Designing a minibinder for an LprI-like protein

How does a small protein hold on to a helical surface where lysines and arginines lie among polar groups and exposed hydrocarbon? Charged and polar groups give up water when they are covered and need partners in return, while hydrocarbon needs a close fit. That is the problem posed by our target, a lysozyme inhibitor LprI-like N-terminal domain-containing protein from Pseudomonadaceae.

Here is the target: MFNSRTISLIFLILFVRTALSDDVSNPCKEIEASSQIALCAQYNKEQSDALLNSSYKATLNRIRLQYRNSPLLADQYISLLKTAQREWIDLRDADCKLEAFEIEETAEAYQVTIDNCIAKMSDDRADYLNRIAPDI

And here is the starting binder, 68 residues long: MPEISPERLEEVVKILKSKKARDIVDIYDVYMDLVNNGGDRAIITALSIILTSDDDDLLEEVLRRLRA

Here is the predicted structure of the unmutated complex.
């Protein structure tokens, strides 16, 4: 009767699927027109952002598990992680605008450049987060 | 499978929007502020489910609504 009030930081499992057709719903397959380039960039940004969020959540859970007997140390570690992640998100967004500086903001290539930059940086950050407090 | 009623989820999104939450880091900050300041227990429980469960569907839905 008492289950969802005390959720362990260890508890996991994501079930997200494109149920209809991966080939049709993935705009990055067989790009033949410029509009597909923009849709693909947006899709990649969205997928990489979801991966980044999942990695951040998993990292918090991993720290709480490993430091379950040292809650003060867990809090200190999580505080550093939160600060680092806030600053990193702001840096990502600023760097991606910097990368797109020479592109007219009204051009489709501007947003494509932003979206691909965000996707690439977010994938790399997710990999870094996955190495924090690793399981032994 | 949502563990939170649609009505509760909408309430959580309204609170997050009112605090200008942009991303998962802000959502965690709102959660901790509510916990530390004795906020609405039902909202705290819903956010705990969203942030700590093994089902990322709720988190991604919240984030999608924040971006709208």
């Amino acid at each position: 009767m008492f289950n969802s009030r005390t959720i362990s930081l260890i508890f996991l499992i994501l079930f997200v699927r494109t149920a209809l057709s991966d080939d049709v719903s993935n705009p990055c397959k067989e790009i033949e027109a410029s509009s597909q380039i923009a849709l693909c960039a947006q899709y990649n940004k969205e997928q990489s952002d979801a991966l980044l969020n999942s990695s951040y959540k998993a990292t918090l859970n991993r720290i709480r598990l490993q430091y379950r007997n040292s809650p003060l140390l867990a809090d200190q570690y999580i505080s550093l992680l939160k600060t680092a992640q806030r600053e990193w998100i702001d840096l990502r967004d600023a760097d991606c605008k910097l990368e797109a500086f020479e592109i007219e903001e009204t051009a489709e290539a501007y947003q494509v450049t932003i979206d691909n930059c965000i996707a690439k940086m977010s994938d790399d950050r997710a990999d870094y987060l996955n190495r924090i407090a690793p399981d032994i | 499978m949502p563990e939170i009623s649609p009505e509760r989820l909408e309430e959580v999104v309204k609170i997050l929007k009112s605090k200008k939450a942009r991303d998962i880091v802000d959502i965690y900050d709102v959660y901790m502020d509510l916990v530390n300041n004795g906020g609405d227990r039902a909202i705290i429980t819903a956010l705990s489910i969203i942030l700590t469960s093994d089902d990322d569907d709720l988190l991604e839905e919240v984030l999608r609504r924040l971006r709208a």

Every structure and outcome we discuss is a computed prediction, untested by experiment.

At the start, the binder's helix 2 lays I24, V25 and Y28 around the target's Y56. The binder's D23 and D26 pair with target R86, and its D29 with target K82. Further along the chain, binder D56 meets target S54 and K57, and binder E60 meets target N53. Each trial makes one replacement in the best binder so far, which we call the baseline.

Trial 1. If E60D goes ahead, the baseline is predicted to remain by far the better binder. E60, on binder helix 4, rests against target A50 and hydrogen-bonds to target N53. Aspartate keeps the charge but is one methylene shorter, and the variant has no reliable placement on the target. We can infer that reach matters here.

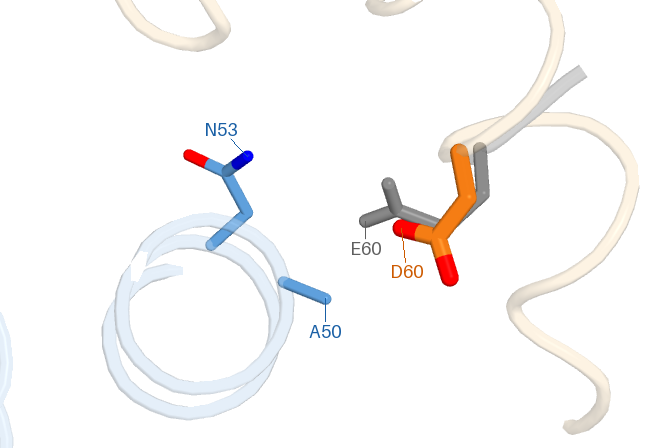
E60D beside target A50 and N53, with the old side chain gray, the new one orange and target residues blue. Here and below, any dashes link polar atoms that lie close in one sampled model; the text follows the consensus of the predictions, so the two can differ.

Trial 2. Adding D56Y to the binder should make predicted binding far weaker. From a binder loop, D56 hydrogen-bonds to target S54 and forms a salt bridge with target K57. With tyrosine, no convincing complex emerges, plausibly because a neutral ring cannot replace the carboxylate as the lysine's partner.

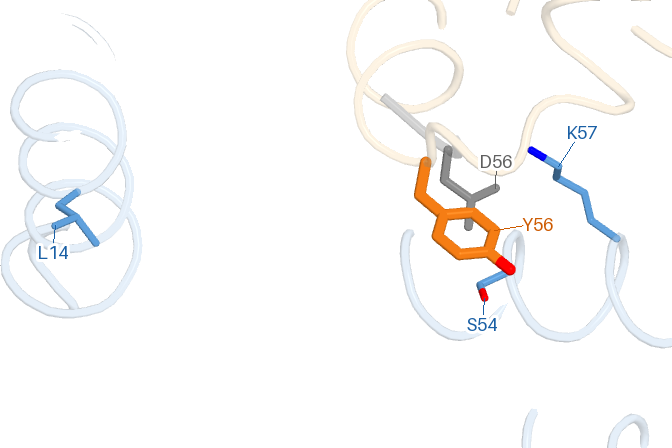
D56Y with target L14, S54 and K57.

Trial 3. Let's talk about D56I. In the model, it hurts binding badly. Isoleucine does lie against target S54, but the hydrogen bond and the salt bridge to target K57 are gone, and the binder shifts. Hydrocarbon contact seems a poor exchange for those polar interactions.

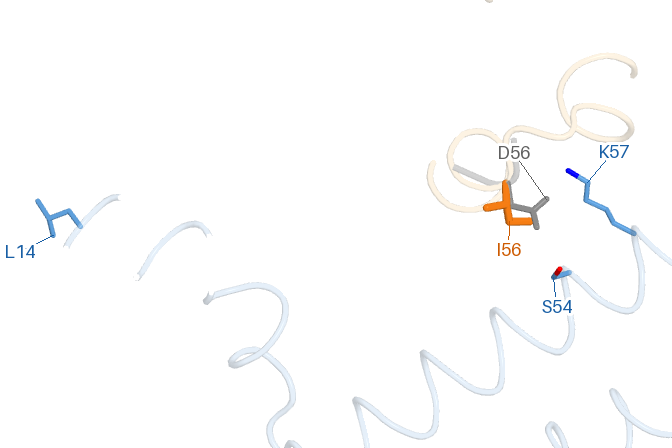
D56I with target L14, S54 and K57.

Trial 4. Next comes D23E, probably far looser than the baseline according to the prediction. The binder's loop residue D23 forms a salt bridge with target R86. Glutamate offers the same charge on a longer arm, yet the binder's position becomes uncertain. Where the carboxylate sits apparently matters.

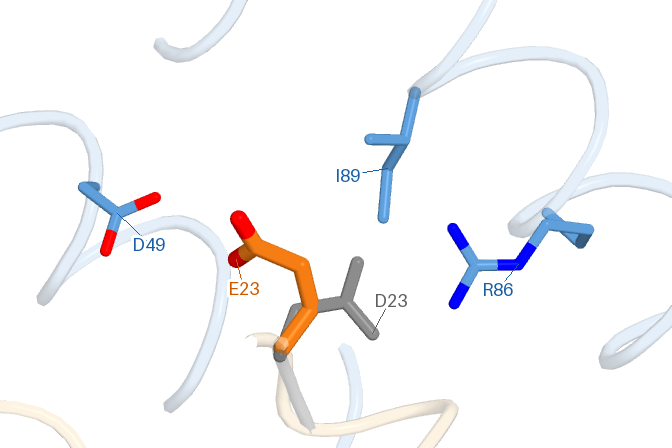
D23E overlaid on the baseline pose, with target D49, R86 and I89.

Trial 5. The D23F replacement sharply reduces predicted affinity. Phenylalanine can in principle stack on an arginine, but it cannot keep the salt bridge to target R86, and no dependable arrangement appears. Together with the glutamate result, this suggests a need for a side chain both short and acidic.

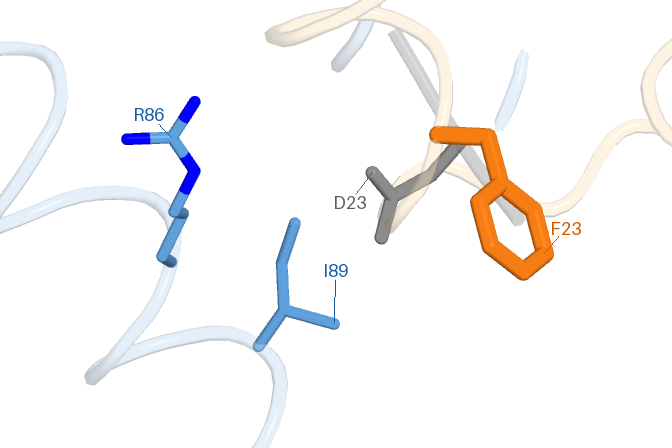
D23F beside target R86 and I89.

Trial 6. L59R is expected to weaken binding greatly. L59, on binder helix 4, only grazes target N53 and K57, so its contacts hardly explain why the variant cannot be placed with confidence. Perhaps leucine's hydrophobic bulk helps hold this part of the binder in shape.

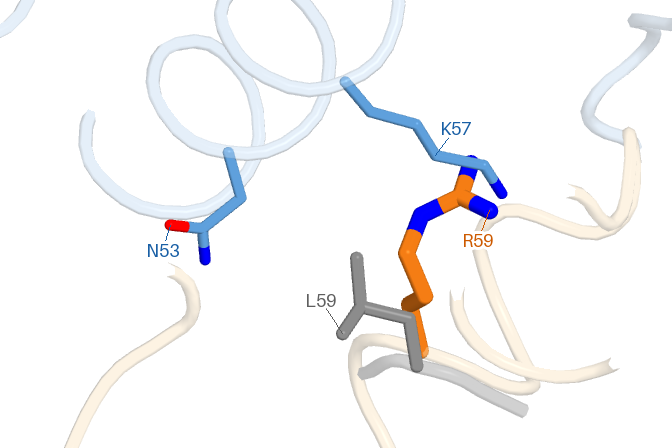
L59R overlaid on the baseline pose, with target N53 and K57.

Trial 7. If we make D56N, the baseline is expected to stay well ahead as a binder. Asparagine is nearly aspartate's size and could still hydrogen-bond to target S54, but it has no charge to offer target K57. Even this modest change leaves the complex ill defined, which points to the salt bridge.

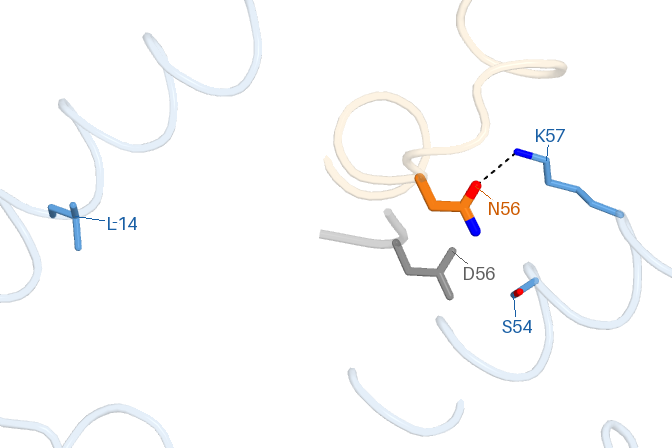
D56N with target L14, S54 and K57.

Trial 8. Putting D26E into the binder should make modelled binding much weaker. D26, on binder helix 2, shares target R86 with binder D23. As at position 23, lengthening the acid leaves no trustworthy pose. A reasonable reading is that the geometry around this arginine has little slack.

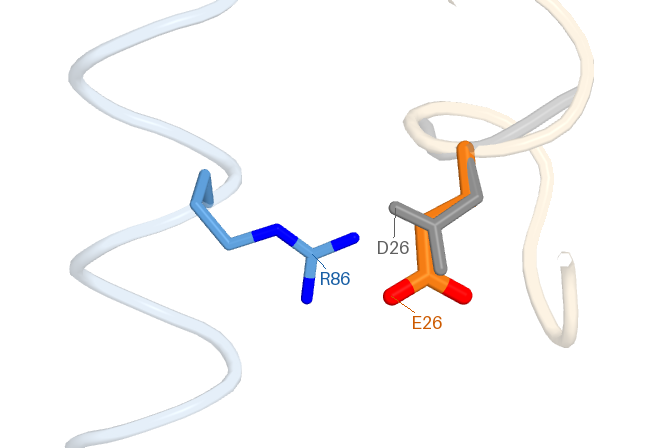
D26E overlaid on the baseline pose, with target R86.

Trial 9. Let's turn to D56S. It is predicted to hurt binding severely. Serine is small and polar, yet with it in place of the aspartate that engages target S54 and K57, the binder finds no clear seat. Aromatic, aliphatic, amide and hydroxyl side chains now fare alike here, and the missing negative charge is the likely common cause.

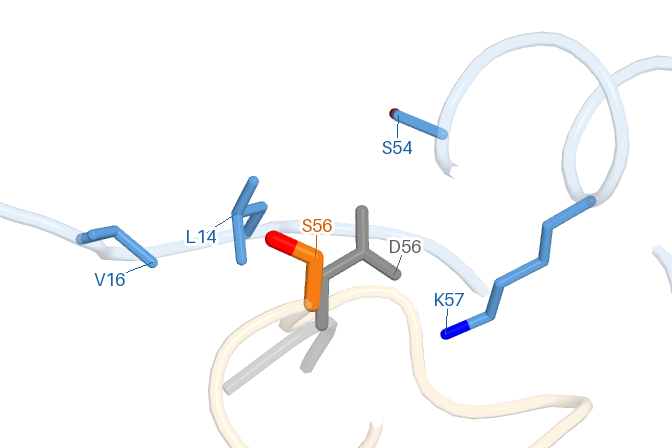
D56S overlaid on the baseline pose, with target L14, V16, S54 and K57.

Trial 10. Now R41I, which the model makes probably tighter than the baseline. Position 41 is on binder helix 3, and neither arginine nor isoleucine keeps any consistent contact with the target, so contacts do not explain the gain. Removing a positive charge might ease the approach to a basic surface, or the change might steady the binder's fold. We carry R41I forward in the new baseline.

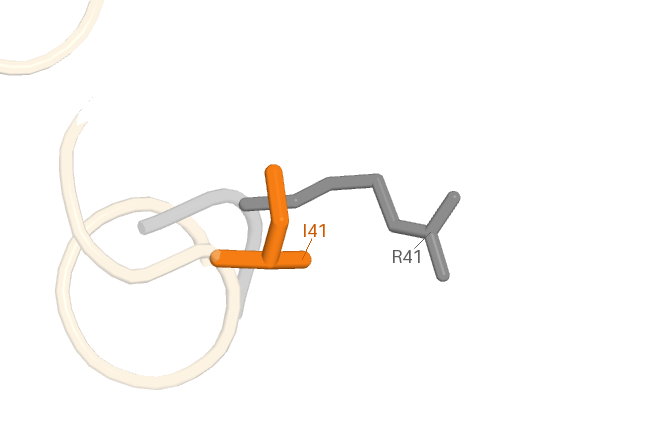
R41I, with no target residue near enough to draw.

Trial 11. The I24T replacement greatly reduces computed affinity. In our present baseline, I24 on binder helix 2 nestles against target N53, Y56 and K57. Threonine keeps the branched shape but is smaller and brings a hydroxyl, and the docking becomes doubtful. The target's tyrosine ring and lysine stem probably favor a hydrocarbon neighbor.

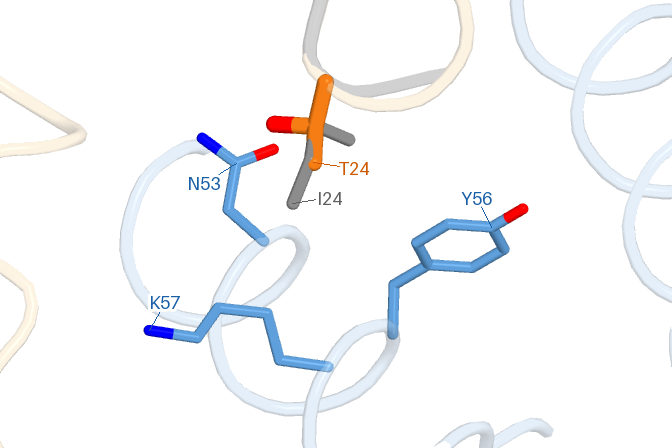
I24T overlaid on the baseline pose, with target N53, Y56 and K57.

Trial 12. R22Q is expected to weaken binding by a wide margin. The binder's loop residue R22 sits close to the like charge of target R86, but in this baseline it also forms a salt bridge with target D90. Glutamine makes no lasting contact. Losing the bridge seems to cost more than relieving the repulsion saves.

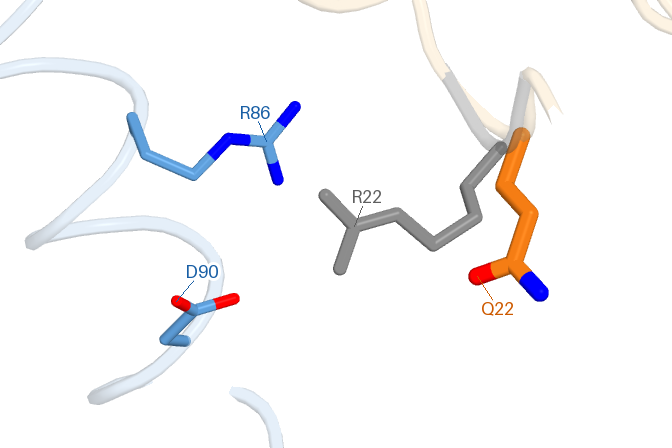
R22Q beside target R86 and D90.

Trial 13. If E60Q goes ahead, the baseline is predicted to be roughly matched as a binder. Glutamine preserves the packing against target A50 and the hydrogen bond to target N53, while removing a negative charge near target D49. Set beside E60D, this suggests that length and hydrogen bonding count for more than charge. With no clear gain, the baseline keeps E60.

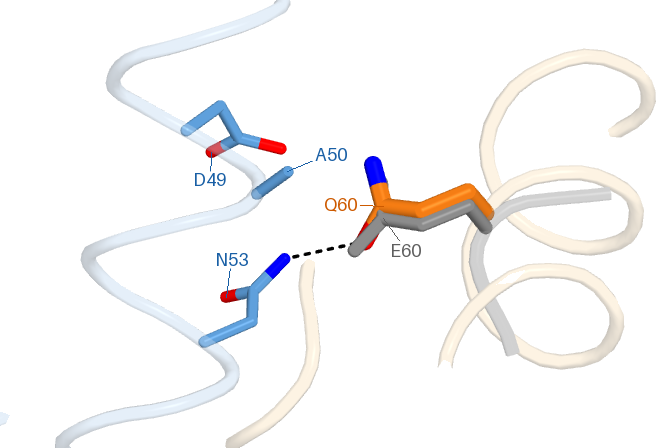
E60Q with target D49, A50 and N53.

Trial 14. Adding L59Q should make computed binding far weaker. Again we replace a leucine that merely brushes target N53 and K57, and again the pose is unresolved. Since glutamine is neutral, positive charge cannot account for both results at this position. A structural role for the leucine fits both, though it remains an inference.

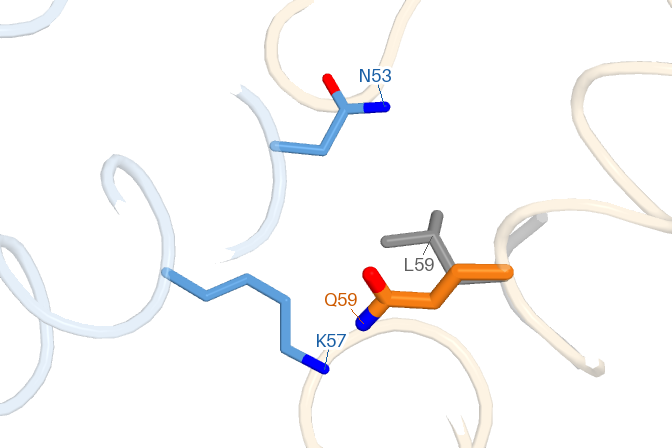
L59Q overlaid on the baseline pose, with target N53 and K57.

Trial 15. Let's consider D29W. It does great harm to predicted binding. D29, on binder helix 2, forms a salt bridge with target K82. Tryptophan finds no stable partner, and the binder adopts a different pose, suggesting that the charge pair helps set the helix in place.

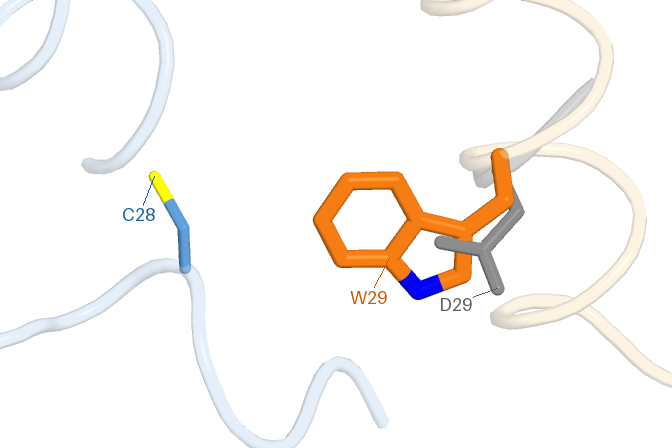
D29W with target C28, the old binder overlaid on the new pose.

Trial 16. On to D29P, probably looser than the baseline in the model. The bridge to target K82 again disappears, proline makes no persistent contact, and the binder sits differently. Proline can also distort a helix, but the lost charge is what it shares with tryptophan. The contacts do not tell us why its penalty is milder.

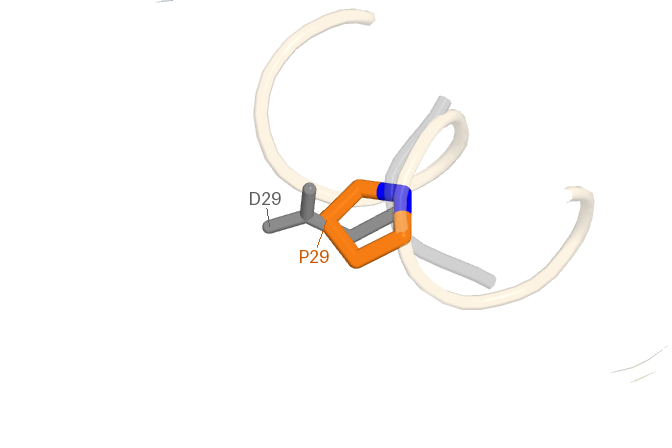
D29P, the old binder overlaid on the new pose, with no target residue near enough to draw.

Trial 17. The V25I replacement enhances predicted affinity. V25, on binder helix 2, lies against target Y56, Q85 and R86. Isoleucine, one carbon larger, keeps those neighbors and also reaches target K82. Elsewhere, binder Y28 trades its packing against target Y56 for target I78 and gains a hydrogen bond to target R64, while a backbone hydrogen bond joins binder L51 to target N61. Binder R22 loses its bridge to target D90, and binder I24 its contact with target N53. The gain may therefore reflect both fuller packing and a small resettling of the interface. We keep V25I.

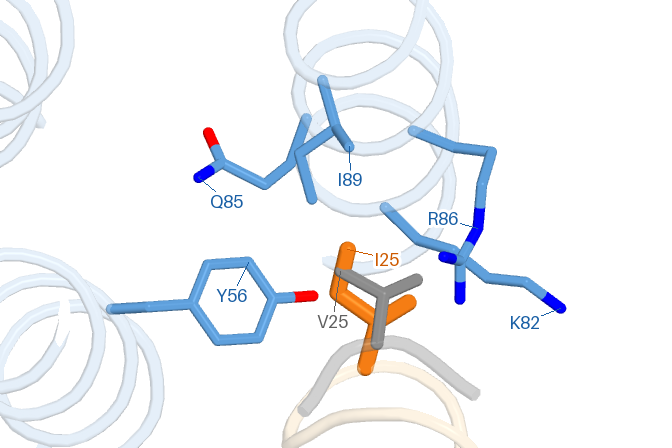
V25I with target Y56, K82, Q85, R86 and I89.

The best design overall carries R41I and V25I. Its interface is modelled with confidence, and it is predicted to bind far better than the starting design.

Here is its sequence: MPEISPERLEEVVKILKSKKARDIIDIYDVYMDLVNNGGDIAIITALSIILTSDDDDLLEEVLRRLRA

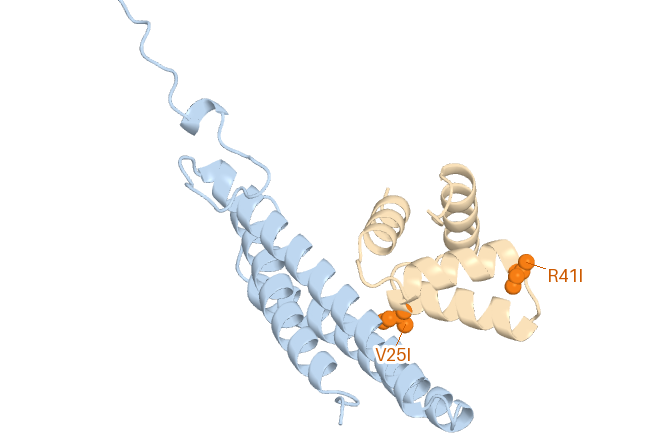
The final complex, with the target pale blue, the binder pale orange and the side chains from V25I and R41I as orange spheres.

So what does this target want? The predictions favor a hydrophobic center on binder helix 2, with isoleucines at 24 and 25 against target Y56. Beside them, binder Y28, never itself varied, reaches target L60, I78 and R64. Around that center they favor aspartates facing the target's basic groups: binder positions 23 and 26 for R86, 29 for K82 and 56 for K57. Binder position 60 does best with a polar side chain long enough to reach target N53, either glutamate or glutamine. The binder's L59 and I41 are preferred for reasons the contacts leave open, and arginine is preferred to glutamine at 22, although its salt bridge is absent from the final model. The predictions argue against neutralizing the aspartates at 23, 29 or 56, lengthening those at 23 or 26, shortening the side chain at 60, or putting polar groups at 24 or 59.